# A helical minibinder against a winged helix-turn-helix domain

A tryptophan is the landmark of this site, set in a helix with leucines and a glutamine along the same face. The target is a winged helix-turn-helix domain-containing protein, and the binder has 83 residues.

Target sequence: MHALARRDDPITSHQAAEEVEASGRAASQRQICLLEVWKNPGQTAAEIAAATGLERHVPSRRLPELRKARLVKSGPVRRCTVTGNPSMTWLPMRSEEVSA

Starting binder: DEEEEEEEEFAFKVIREMFRVMEEGADSPEELERRYKEVVERFRRRVKEKKKHISEEMEKLVLNNLKQIYDFFLDRLKKRAAQ

Predicted starting complex, target first:
């Protein structure tokens, strides 16, 4: 048995329901980000948020998770059209690249 | 073969394959539709036969995403034919 509650504060039924909802929300957000990366490769996280309607910081949390899962990869740094700052771009990871 | 797969990882593999077959190009809308239907049928068969356990919510999300991908590539094909 793993102590998942050790990451955060005391547990209530409100907190338990919130954690279940947050987990489902994150999975949906990952699928939205993955789809957008494939549709329009080479966007920054902020550009993806603007394109999908996700909250501004959501893709910056989801895209690294997708990279760990080898579903997307880092692309060249470029000036972001939303923030004006240099930012990493995101590219699809094709099936051939993931396995032989 | 493969060890146990998480529901979401299975979903992502289906989505990735959909993009691959859509991006390979098709000469006609009929071929594109045939490829789309094959991906959907294989996904539904695997879920129905319980080879992969997947929540009803995730199943609906995947099917919706496959539809959106298909519509995106169908529109691109039609625009190219119009040039």
């Amino acid at each position: 048995m793993h102590a998942l509650a050790r990451r955060d504060d005391p547990i209530t039924s409100h907190q338990a329901a919130e954690e279940v909802e947050a987990s489902g929300r994150a999975a949906s957000q990952r699928q939205i980000c993955l789809l957008e990366v494939w549709k329009n490769p080479g966007q920054t996280a902020a550009e993806i948020a603007a394109a999908t309607g996700l909250e501004r910081h959501v893709p910056s949390r989801r895209l690294p998770e997708l990279r760990k899962a080898r579903l997307v990869k880092s692309g060249p740094v470029r000036r972001c059209t939303v923030t004006g700052n240099p930012s990493m771009t995101w590219l699809p990871m094709r099936s051939e690249e993931v396995s032989a | 073969d493969e060890e146990e797969e998480e529901e979401e990882e299975f979903a992502f593999k289906v989505i990735r394959e959909m993009f691959r077959v859509m991006e390979e190009g098709a000469d006609s809308p009929e071929e594109l539709e045939r490829r789309y239907k094959e991906v959907v049928e294989r996904f539904r068969r695997r879920v129905k036969e319980k080879k992969k356990h997947i929540s009803e919510e995730m199943e609906k999300l995947v099917l919706n995403n496959l539809k959106q991908i298909y519509d995106f590539f169908l529109d691109r094909l039609k625009k190219r034919a119009a040039q």

Structures and effects on binding alike come from computation, not experiment. Binder helix 1 runs past the target's R30, L71, W38 and S95, while helix 3 lies along its Q31, L35 and K39. Each variant is made from, and compared with, the best design so far, called the parent.

## Helix 1 and the target's L71 loop

R16H changes a helix 1 arginine that hydrogen-bonds to the backbone of target R70 and rests against target L71. Per the model, it probably impairs recognition of the target. The variant cannot be placed reliably, perhaps because histidine offers neither arginine's reach nor an aliphatic surface for L71.

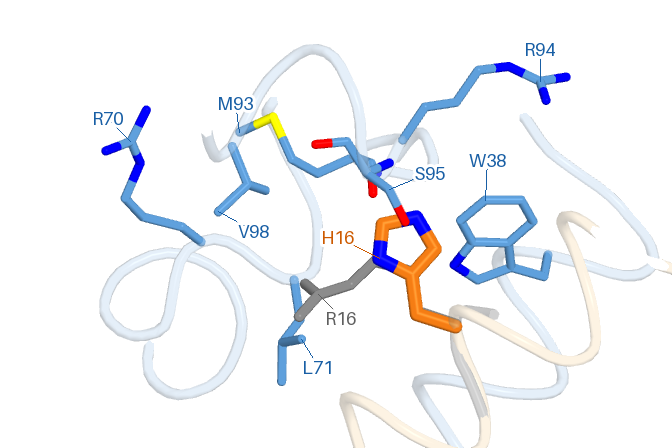
R16H near target R70, L71 and S95, with the old side chain gray, the new one orange and target residues blue. Throughout, dashed lines are the polar contacts of just the one model drawn; the text goes by what most predictions agree on, which may be fewer bonds.

E4R reverses a charge near the start of helix 1, where the glutamate makes no lasting target contact. The binder is predicted to gain affinity, and this becomes the parent. The arginine finds no steady partner either, so contacts do not explain the gain.

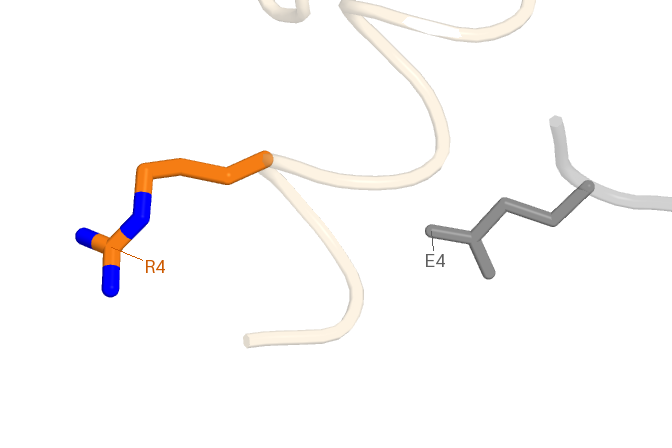
Close-up of E4R, with no target residue near enough to draw.

R16L replaces the arginine, which in this parent bonds to the backbone of target A69 and touches target L71 and V98. Predicted binding rises sharply, and the change is kept. Leucine retains only L71, and the binder shifts: its F12 leaves L71 for target R30, its F19 reaches L71, and its R20 bonds to the target's R70 backbone, while its Q68 loses target L35. The benefit may lie in this reseating as much as in the leucine pairing.

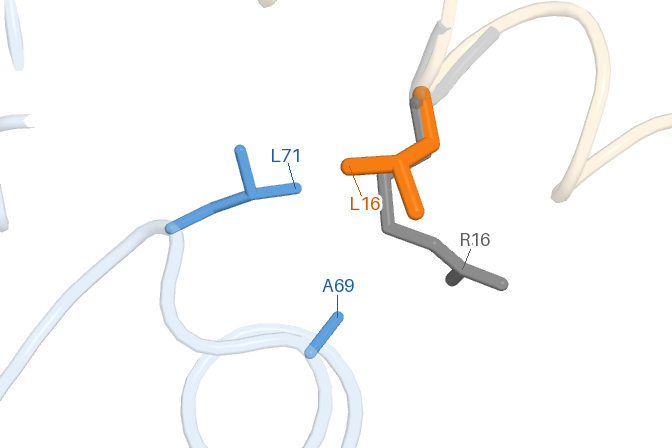
R16L beside target A69 and L71.

## The two helices across the target's Q31 and W38 face

N65F puts a ring in helix 3, where the asparagine lies against target Q31 and hydrogen-bonds to it, including through backbone. The computed outcome is a large loss, with no dependable binding arrangement. In this parent's pose, the ring may not fit where the small amide does.

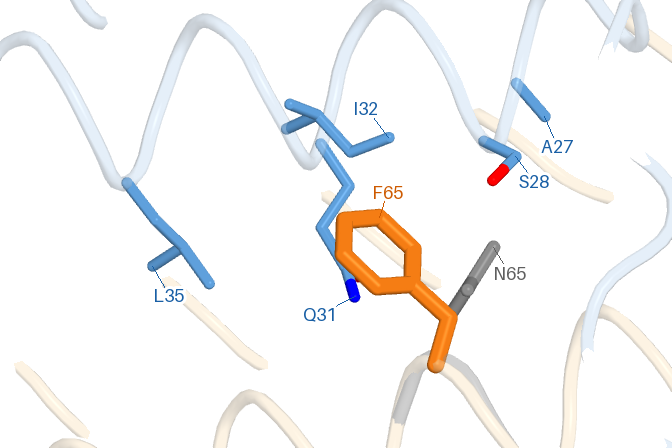
N65F among target A27, S28, Q31 and L35.

Next is K13S, at a helix 1 lysine with no persistent target contact. It is predicted to give a looser binder than the parent. Serine also has no partner, but binder R20 loses its bond to target M93, and binder E57 and L61 leave target R25, with L61 now meeting target G24. The effect looks indirect, possibly reflecting serine's weaker helix preference.

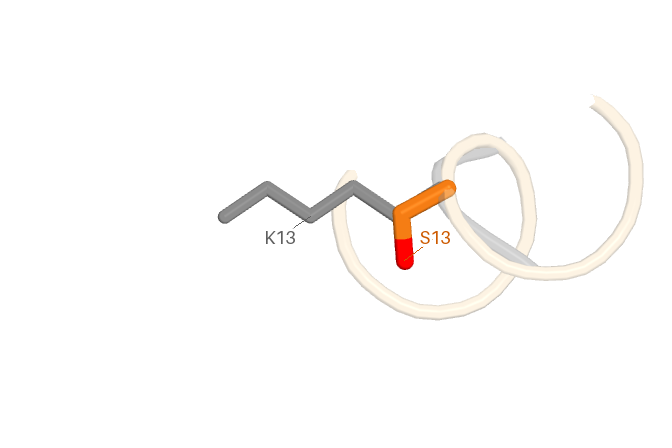
Close-up of K13S, with no target residue in drawing range.

E23D and L66M come together. Binder E23, in helix 1, leans on target W38 and hydrogen-bonds to the side chain and backbone of target S95; binder L66, in helix 3, only grazes target Q31. Per the model, the pair probably impairs recognition severely. No reliable pose emerges. Aspartate may be too short to reach S95, but the two changes cannot be separated.

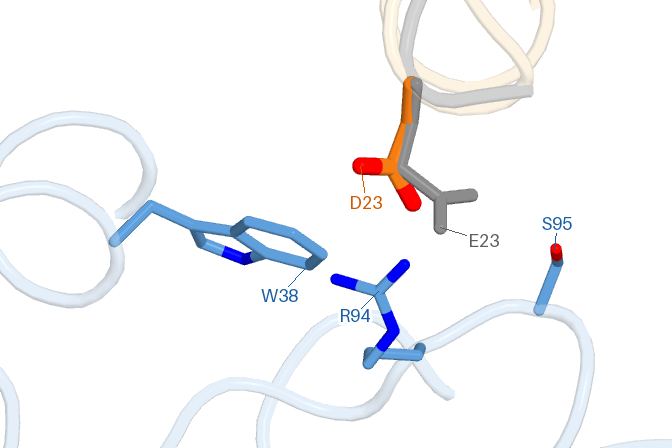
E23D with target W38, R94 and S95.

R76H alters a helix 3 arginine that just brushes target W38. After this change, the binder is expected to lose much of its affinity. Histidine holds no target contact and the pose moves, taking binder F19 off target L71 and binder R20 off the target's R70 and M93 backbones. The arginine may help position the binder, though its faint contact hardly explains so large an effect.

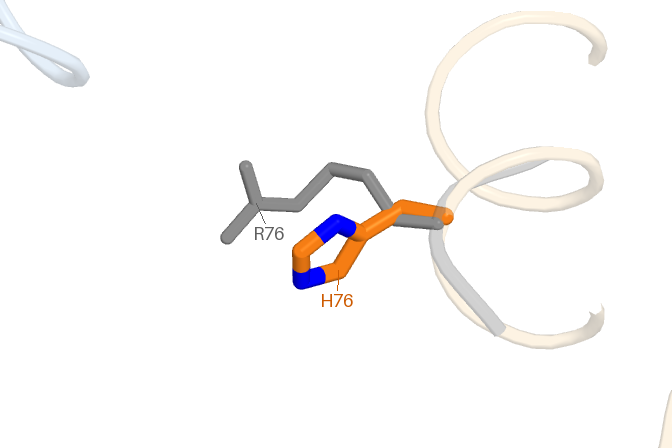
Close-up of R76H, with no target residue close enough to show.

R20F replaces the helix 1 arginine that bonds to the backbones of target R70 and M93 and lies against target L71 and S95. Modelled binding drops steeply, and the binder has no well-defined position. Phenylalanine cannot donate hydrogen bonds, which probably makes it a poor partner for exposed loop backbone.

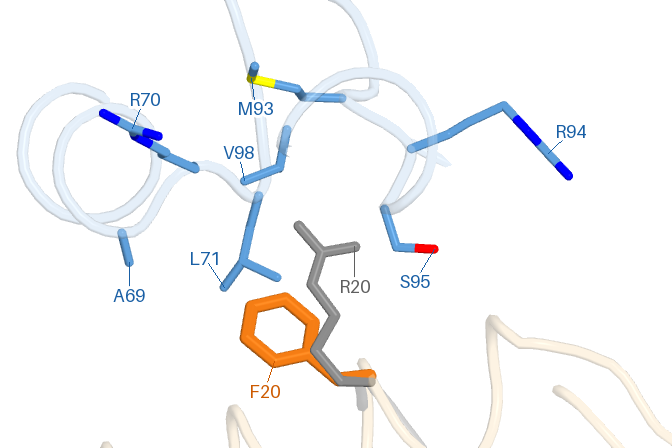
R20F facing target R70, L71, M93 and S95.

E23L changes, on its own, the binder glutamate that spans target W38 and S95. The predicted outcome is a large loss, without a trustworthy pose. Leucine could cover a tryptophan but cannot bond to serine. Together with the aspartate variant, this suggests a need for both length and a polar tip.

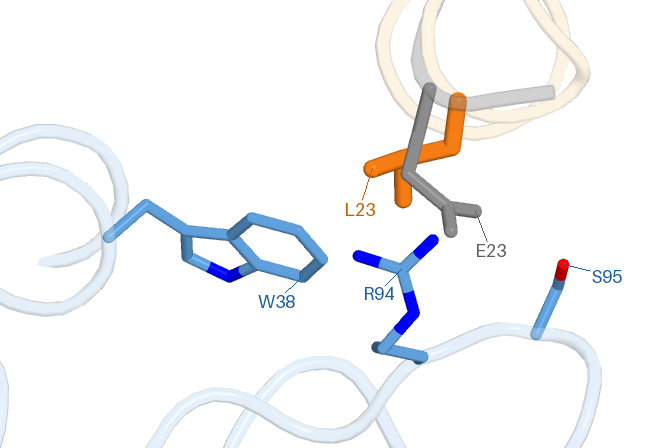
E23L next to target W38, R94 and S95.

With I69A, the change under test trims a helix 3 isoleucine that contacts target Q31. The result is modelled as a much looser binder, with no settled placement. Losing that bulk may leave a gap at the interface or loosen the binder's own helix packing.

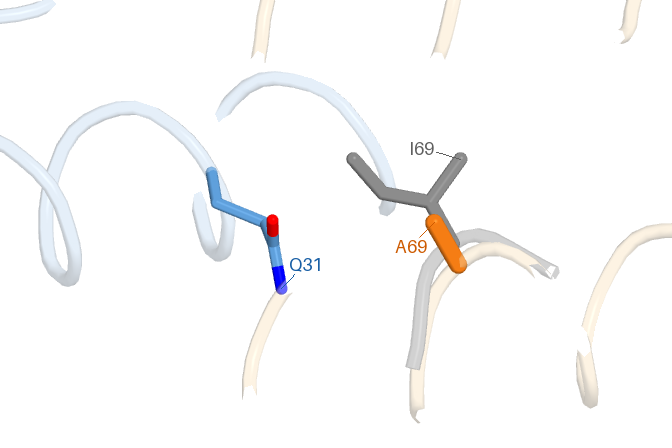
I69A beside target Q31.

## The rim and the central contacts

R4E restores the binder's original glutamate, removing an arginine that now sits near the like charge of target R25. Per the model, this probably impairs recognition badly, and no credible pose remains. Local electrostatics would suggest the opposite. Since helix 1 begins with a run of glutamates, adding another may be unfavorable, but that is conjecture.

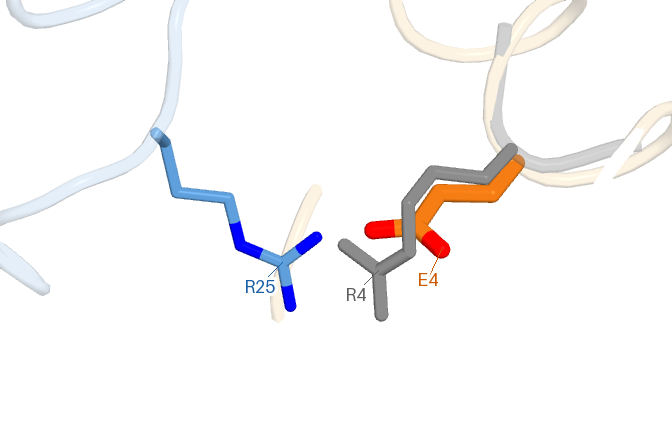
R4E near target R25.

L16A and N65D together shrink the binder leucine on target L71 and put a charge on the binder's partner for target Q31. The computed affinity falls below the parent's. Alanine still touches L71, and aspartate touches Q31 without the hydrogen bonds. Binder R4 gains a salt bridge to target E19 and binder F12 reaches L71, but binder F19 leaves L71 and binder R20 loses target M93 and S95. Either change could be responsible.

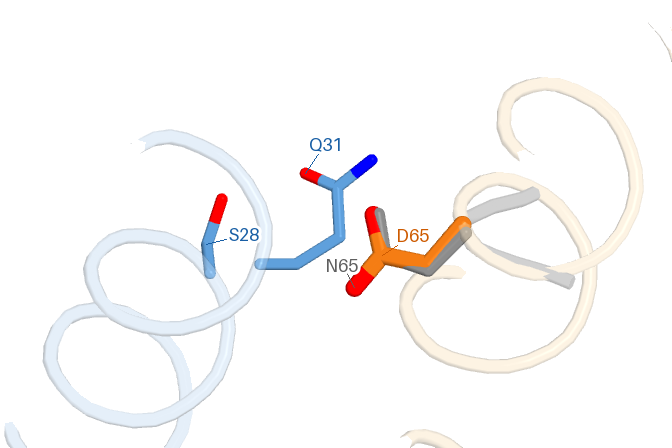
N65D with target S28 and Q31.

F72L reduces a helix 3 ring that covers target L35, W38 and K39. Predicted binding drops. Of these, leucine reaches only K39, and the pose shifts: binder F19 loses target L34 and L71, while binder F12 trades target A69 for Q31 and L71, and binder E8 meets target A27. The broad ring is probably needed to span this patch.

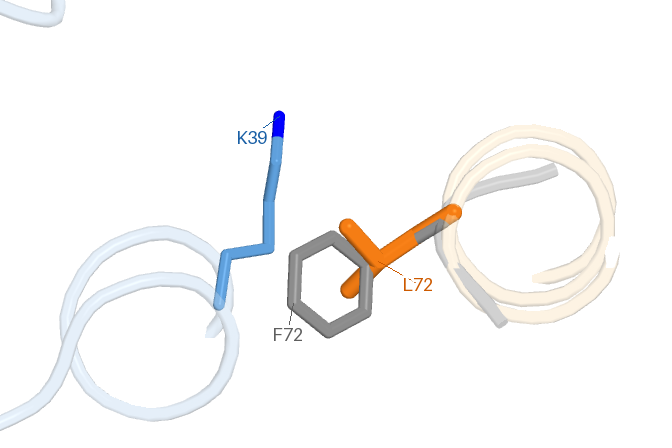
F72L beside target K39.

I15T puts a smaller, polar side chain in helix 1, where isoleucine rests on target A27. The modelled outcome is a gain, and the variant becomes the parent. Threonine makes only a glancing contact with target Q31. Less bulk may ease the fit, though no strong new contact accounts for the improvement.

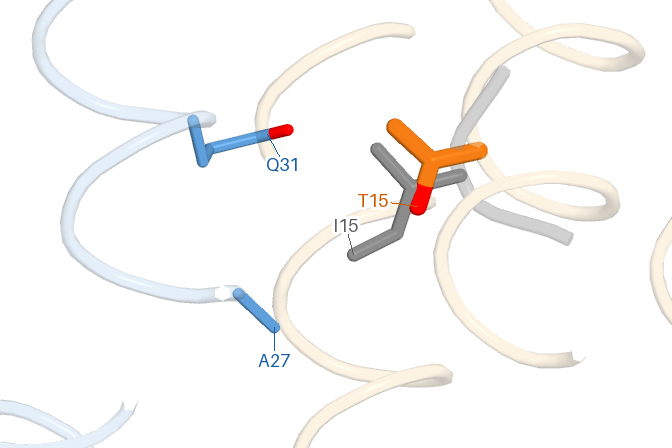
I15T near target A27 and Q31.

The next variant combines L16R and N65F, replacing the binder's leucine on target L71 and its asparagine at target Q31, where there is a backbone hydrogen bond. It is predicted to bind more tightly than the parent, and both changes are kept. Binder R16 bonds to the target's A69 backbone and lies along R70 and L71, while binder F65 meets target Q31 and L34.

The pose shifts too. Binder T15 reaches target L71, binder M58 reaches target A27, and binder L61 makes a backbone hydrogen bond with target Q31. Binder F12, F19 and R20 give up target L66, L71 and R70, respectively. N65F alone was strongly unfavorable alongside I15 and L16, so the ring probably needs the seating available with T15, R16 or both. Neither change can claim the gain alone.

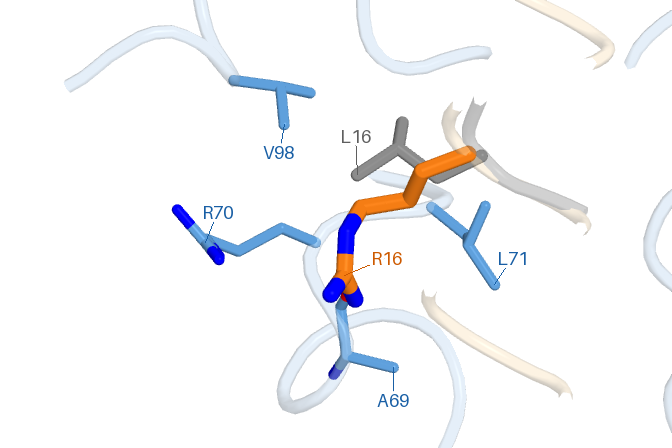
L16R against target A69, R70 and L71.

R4Q removes the charge from a binder arginine that now skims target V20 and S23. Per the model, it probably leaves recognition intact, and the parent stays. Glutamine lightly touches the same residues and target E19. Avoiding a negative charge here may matter more than supplying a positive one.

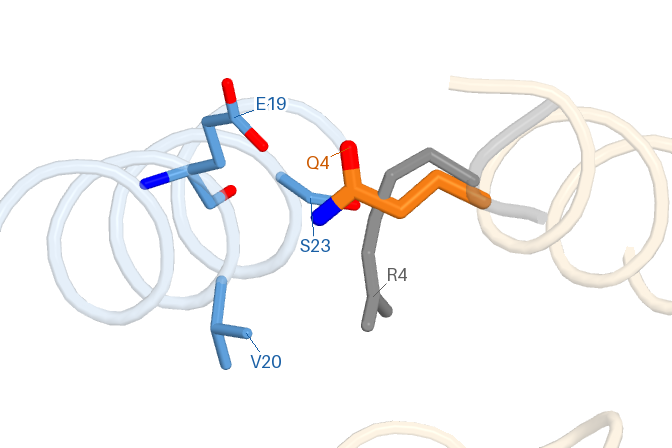
R4Q near target E19, V20 and S23.

## What this target wants

The best design carries E4R, I15T and N65F, with position 16 back to arginine. It is predicted to bind far better than the start, through a confidently modelled interface.

Final binder: DEEREEEEEFAFKVTREMFRVMEEGADSPEELERRYKEVVERFRRRVKEKKKHISEEMEKLVLNFLKQIYDFFLDRLKKRAAQ

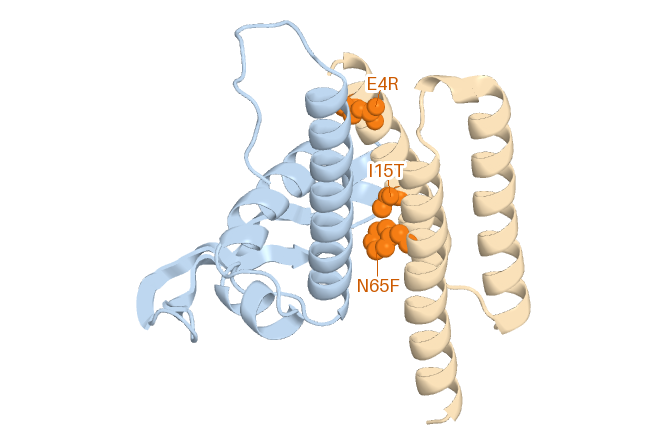
The final complex, with the target pale blue, the binder pale orange and side chains that differ from the start as orange spheres.

The predictions favor aromatic cover for the target's L34, L35 and W38, supplied by binder F19, F65, F72 and F73; at 72, leucine is a poorer substitute. Binder F12 spans target R30, A69 and L71, and binder E8 pairs with R30, though neither is tested by a change. Near target S95, the model prefers long polar side chains, arginine at binder position 20 and glutamate at 23, over the hydrophobic replacements tried.

Binder positions 15, 16 and 65 are best chosen together. Position 16 needs to cover target L71: leucine is favored with I15 and N65, while arginine with T15 and F65 is the best predicted combination. Elsewhere on the binder, the predictions favor arginine or glutamine at 4 and keeping K13, I69 and R76. They argue against glutamate at 4, histidine at 16, and assuming that a residue with little target contact is free to change.